Q: What surface does this nanobody cover on its target, an ATP-cone domain-containing protein from Candidatus Woesebacteria?

The target is: MSGVLQIQKKDGSSQDYDRRKLLTSLIRAQATPEQAMRVATDIETWLVSQNIQVVKSDDIKARIMEDLNKINPDAAHAYEVYKKAVAEAQK

The starting nanobody is: QVQLVESGGGLVQPGGSLRLSCVDSRSISSIVILNWYRQAPGKERELVAALDYEGITTYADSVKGRFTISRDNAKNTVYLQMRDLKPEDTAVYYCNLFDLDRETQSPWGQGTQVTVSS

Predicted structure:
Amino acid sequence: MSGVLQIQKKDGSSQDYDRRKLLTSLIRAQATPEQAMRVATDIETWLVSQNIQVVKSDDIKARIMEDLNKINPDAAHAYEVYKKAVAEAQK
Amino acid sequence: QVQLVESGGGLVQPGGSLRLSCVDSRSISSIVILNWYRQAPGKERELVAALDYEGITTYADSVKGRFTISRDNAKNTVYLQMRDLKPEDTAVYYCNLFDLDRETQSPWGQGTQVTVSS
């Protein structure tokens, strides 16, 4: 099975989970590269534990926020603001 | 291994401008995040500006509106245009890239000194 985990957005559309896109988003929020890699790895471990092929966008965002806030609260806030802005622009 | 070389620093009066350059001797991949950092004496290195592979720029709050990061792929060069310089911008400036495929940062270069003083 070679399926790529899908992120389902509120509007019903989906996109592939992409580690590079996650790392980029975290670094845009001013996480260090080391922090970004740690969060991405923790997220992937969590996704595997869910035993699913589709994850809701809000669920993955909430988990990303949880993990990032433990190590870089300022980056967690910046990430949340950025993601809200992107979601509004897509409407 | 990517090798980045910084240049363009100098001594400048408050309110002045400088343009820093960062040249990659090999070639800058399209799947990277390009960064400028700075480090003042006795302080930790801090991110100043980033340009990602999607073209989105990010700036530290202290430099927003004054600094601009850009890239010239034909010259394998990343720029940091600094305007309205202030004494607190005094630091050694470093460029660096993060390779998203390898998940590695480029080696730190020697940097280029920027000194803002009357």

A: A mostly helical patch, where the target's positively charged R19, R20 and R28 accompany nonpolar L23, I27, P33 and M37, and polar T24 and Q30. All structures and binding outcomes here are computed predictions, not measurements. Numbering is sequential along each chain, not by an antibody scheme.

Q: Each step is compared with the parent, the best nanobody so far. The first makes I31G in CDR1 and D101I in CDR3. I31 grazes target R20, and D101 forms a salt bridge with it. Does the pair favour binding or disfavour it?

A: Disfavours it, by prediction. G31 has no steady contact, and I101 only brushes R20. Losing the charge pair is a plausible cause, though neither swap is isolated.

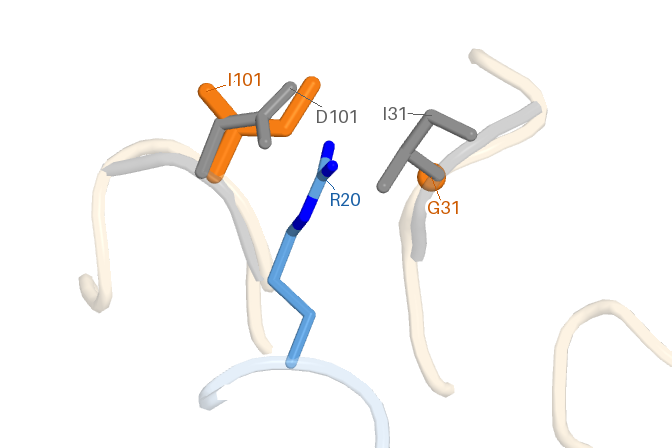
D101I and I31G near target R20, with old side chains gray, new ones orange and target residues blue. Throughout, dashed lines are the polar contacts of just the one model drawn; some don't hold up in repeat predictions, and the text doesn't count them.

Q: Binder I33 rests against target T24 and I27, and binder L100 against R20 and L23. How would you classify I33V with L100H?

A: As strongly affinity-reducing in the model. No reliable bound arrangement emerges. A smaller residue and a more polar one may together undermine the nonpolar packing.

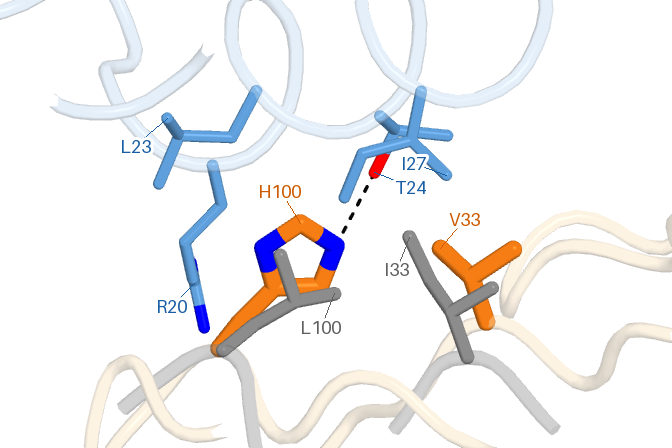
L100H and I33V with target R20, L23, T24 and I27.

Q: Does binding survive I56D with L100F intact? I56, in CDR2, lies against target R28, and L100 against R20 and L23.

A: No, it is predicted to weaken. D56 forms a salt bridge with R28, F100 adds target T24, and binder L47 meets target Q30. But binder Y53, E54 and T58 lose their holds on T24, R28 and Q30 respectively, so the new bridge may merely replace an old one.

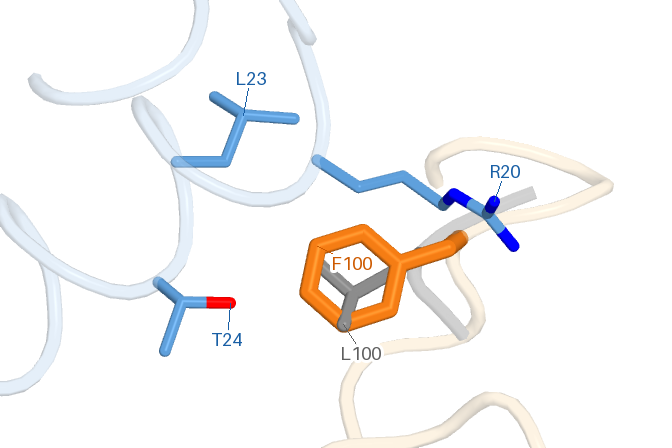
L100F with target R20, L23 and T24.

Q: Binder Y59 skims target Q30. Does Y59S favour binding or disfavour it?

A: Neither, it seems from the prediction, so the parent stays. The S59 backbone hydrogen-bonds to Q30, and binder L47 replaces T58 against that residue. These changes may cancel.

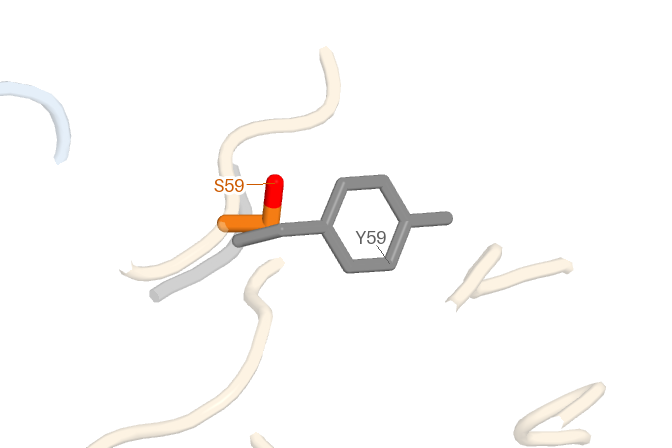
Y59S, with no target residue close enough to draw.

Q: Neither V32 nor N35 in CDR1 touches the target steadily. Classify V32D with N35S.

A: Affinity-enhancing, as modelled, and both carry forward. The new residues make no steady contact either, but binder L47 now meets target Q30, and the Y59 backbone hydrogen-bonds to it. The effect may be indirect, perhaps through loop shape.

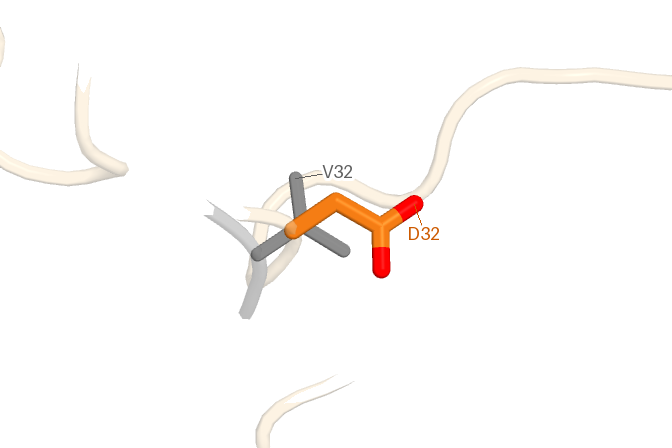
V32D, with no target residue near enough to show.

Q: Does binding survive I56Y, which replaces the isoleucine lying against target R28?

A: Yes, and it is predicted to improve, so Y56 joins the parent. It keeps R28 and reaches target Y82, while binder I33 loses target T24. The larger ring probably spans surface that isoleucine cannot.

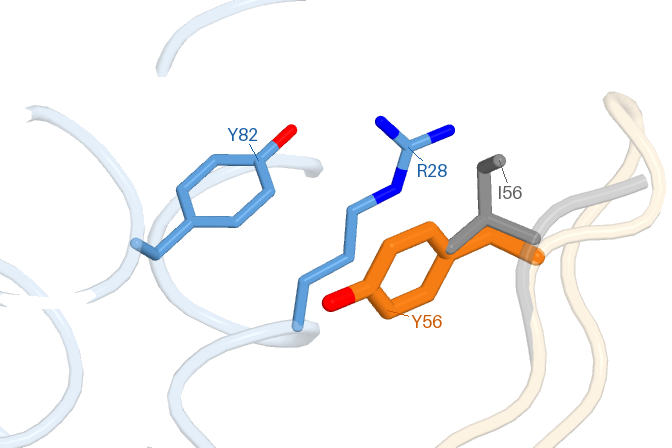
I56Y with target R28 and Y82.

Q: Binder T58 leans on target Q30, and Y59 bonds to it through the backbone. Do T58S and Y59F together favour binding?

A: They do in the model, and both are kept. S58 sits against target R28, hydrogen-bonds to its backbone, and bonds to Q30 through both side chain and backbone. F59 only grazes Q30, while binder A60 gains a backbone bond to it. Serine's smaller size may allow a closer fit, but the credit belongs to the pair.

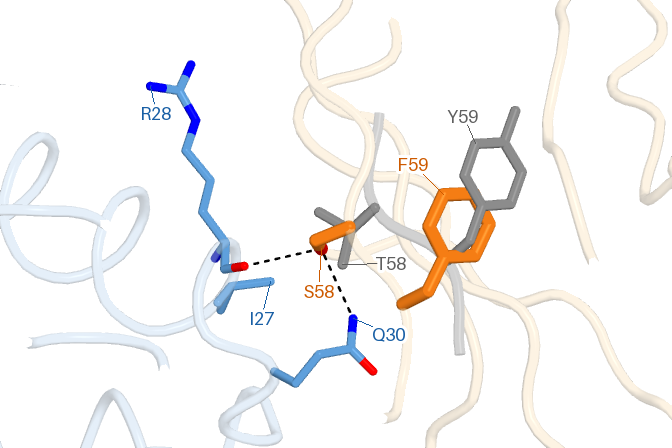
T58S and Y59F with target I27, R28 and Q30.

Q: Binder Y56 touches target R28 and Y82, and F59 brushes Q30. Classify the double reversion, Y56I with F59Y.

A: Affinity-reducing, by prediction. I56 keeps R28 but loses Y82, Y59 still just brushes Q30, and binder I33 regains target T24. The lost Y82 contact is a likely contributor.

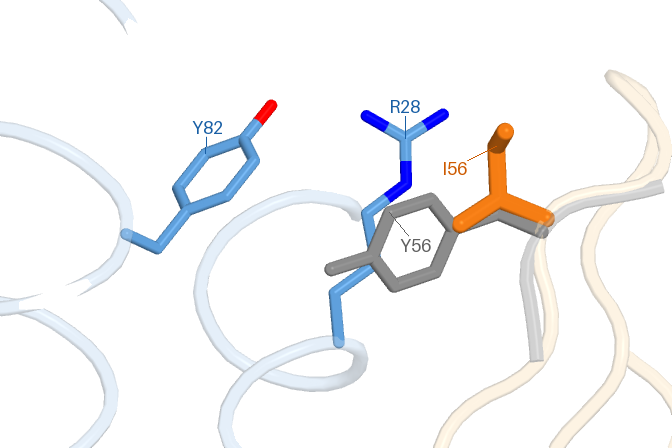
Y56I with target R28 and Y82.

Q: Does binding survive Y56I alone, removing the ring that meets target R28 and Y82?

A: No, computed binding weakens. I56 touches only R28. With the swap isolated, this supports the idea that reaching Y82 matters.

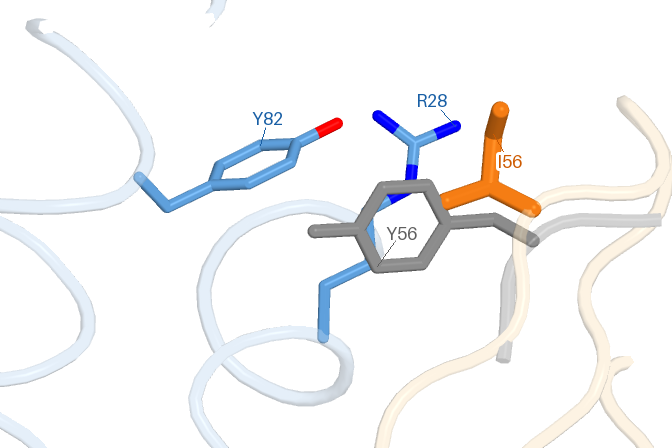
The single swap Y56I beside target R28 and Y82.

Q: Binder F59 has only glancing contact with target Q30. Does F59T favour binding or disfavour it?

A: Disfavours it, the model says. T59 touches Q30 just as lightly, so the contacts do not explain the loss.

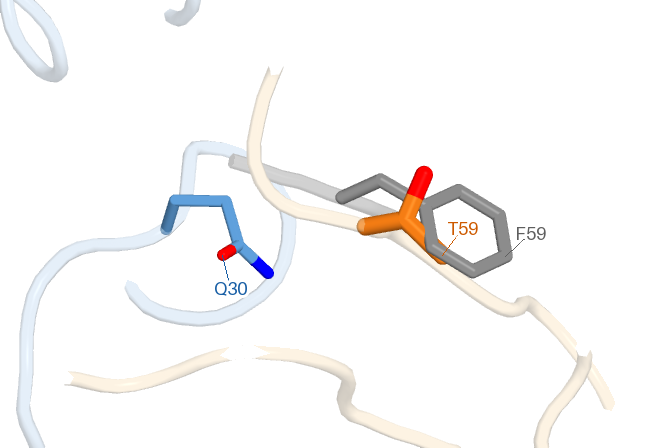
F59T with target Q30.

Q: Binder I33 rests on target I27, while F59 skims Q30. Where would you place I33A with F59S?

A: Among the swaps predicted to reduce affinity. A33 scarcely reaches I27, S59 still skims Q30, and binder S58 no longer nestles against target R28. Alanine may be too short, though either swap could contribute.

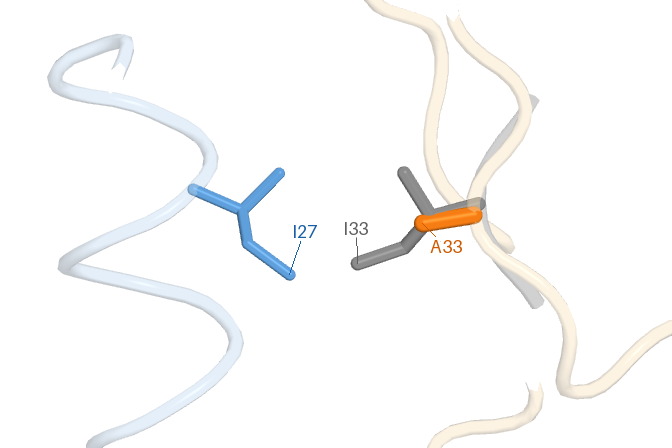
I33A with target I27.

Q: Binder Y53 lightly touches target T24. Does binding survive Y53F intact?

A: Yes, predicted binding is about the same, and the parent keeps Y53. F53 grazes target R20 and T24, suggesting an edge position where the hydroxyl matters little.

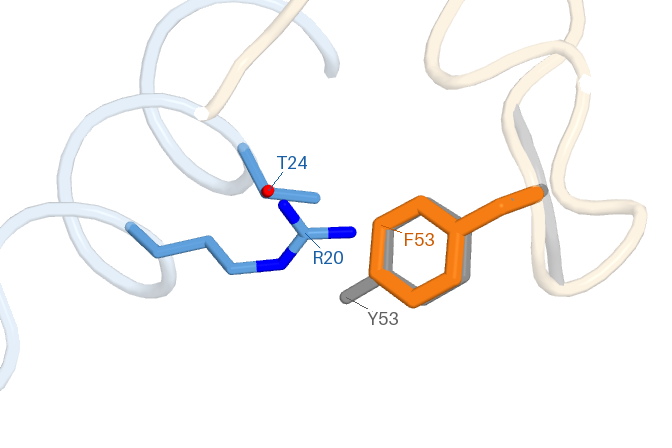
Y53F with target R20 and T24.

Q: Binder E103 lies along target R19, L23 and M37, with a salt bridge to R19, and I33 meets I27. Does I33N with E103P favour binding or disfavour it?

A: Heavily disfavours it in the prediction, which gives no dependable placement. Proline removes the charge and constrains the backbone, while asparagine makes a nonpolar contact polar. Either could be responsible.

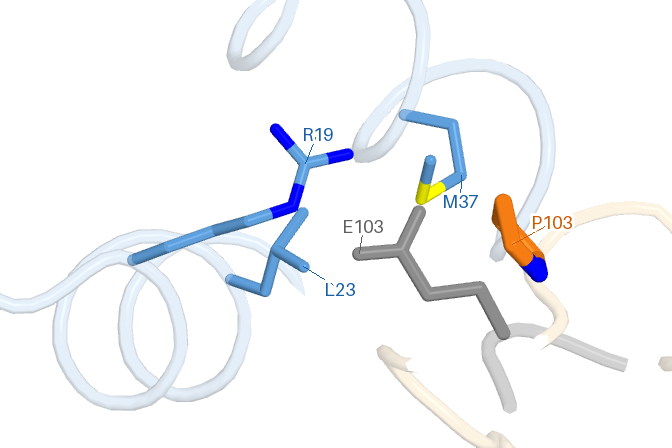
E103P with target R19, L23 and M37.

Q: Classify S58H with E103H. S58 hydrogen-bonds to target R28 and Q30, and E103 pairs with R19.

A: Sharply affinity-reducing, as computed, with the docking left uncertain. Histidine may crowd serine's place, and it cannot supply glutamate's negative charge.

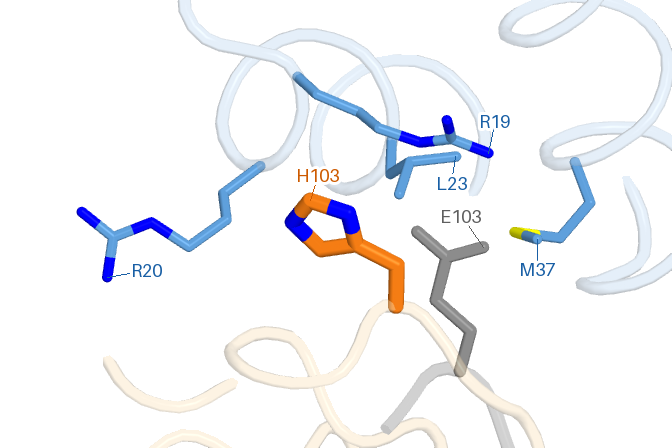
E103H with target R19, R20, L23 and M37.

Q: Binder D52 and E103 form salt bridges with target R28 and R19 respectively. Does binding survive D52Q with E103I?

A: No, it is expected to weaken greatly, and the model settles on no trustworthy complex. Removing acidic partners from both arginines is a likely reason.

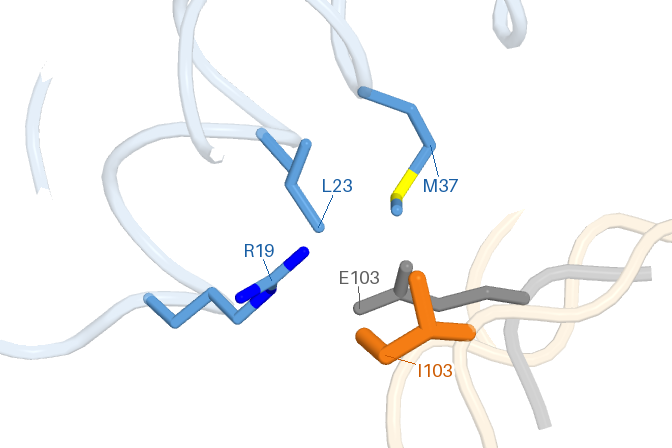
E103I with target R19, L23 and M37.

Q: Binder L100 sits against target R20 and L23. Does L100Y alone help binding or hurt it?

A: Hurts it badly, by prediction. Y100 keeps those contacts and adds packing and a hydrogen bond with target T24, so the contacts alone do not explain it. A rigid ring may fit poorly here, consistent with the paired histidine and phenylalanine swaps.

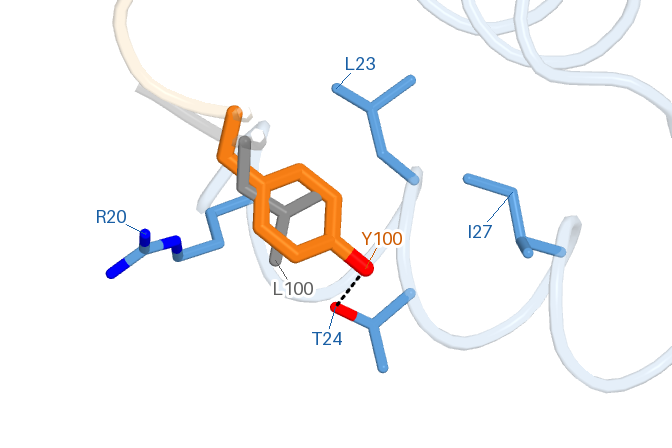
L100Y with target R20, L23, T24 and I27.

Q: And how would you classify F59P, replacing the phenylalanine that grazes target Q30?

A: As affinity-reducing in the model. P59 still grazes Q30, but the hydrogen bonds to it from the binder's S58 side chain and A60 backbone disappear. Proline probably distorts this stretch.

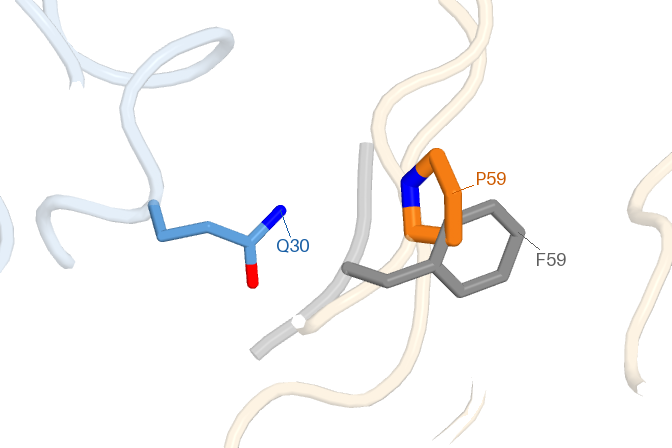
F59P with target Q30.

Q: Which design comes out best overall?

A: The one carrying V32D, N35S, I56Y, T58S and Y59F. It is predicted to bind far better than the start, with a confidently modelled interface.

Its sequence is: QVQLVESGGGLVQPGGSLRLSCVDSRSISSIDILSWYRQAPGKERELVAALDYEGYTSFADSVKGRFTISRDNAKNTVYLQMRDLKPEDTAVYYCNLFDLDRETQSPWGQGTQVTVSS

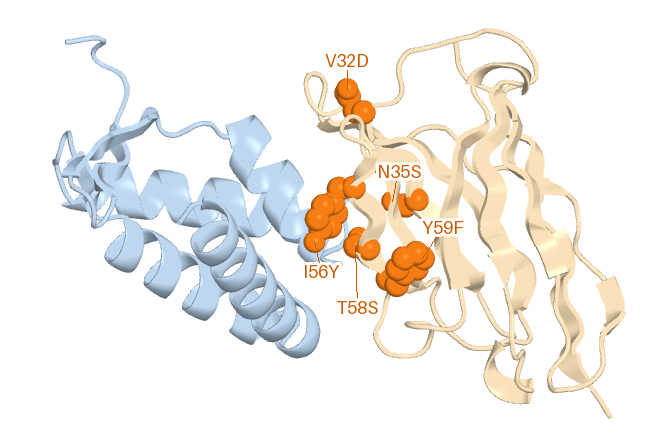
The whole final complex, with the target pale blue, the binder pale orange and side chains that differ from the start as orange spheres.

Q: What does this target want from a binder?

A: The predictions favour acidic side chains facing its arginines: binder D52 and E54 at R28, D101 at R20, and E103 at R19. They also favour nonpolar cover, with binder I33 on target I27, F98 on I27, P33 and M37, and L100 on R20 and L23. Much of that evidence comes from paired swaps, and for E54 and F98 from contacts alone.

In CDR2, they favour tyrosine at 56 to span target R28 and Y82, and a small hydrogen-bonding serine at 58, together with phenylalanine at 59, beside target Q30. They argue against removing the salt-bridging acids, shrinking binder I33 or making it polar, placing a ring at 100, or putting threonine or proline at 59. An added contact does not by itself mean better predicted binding.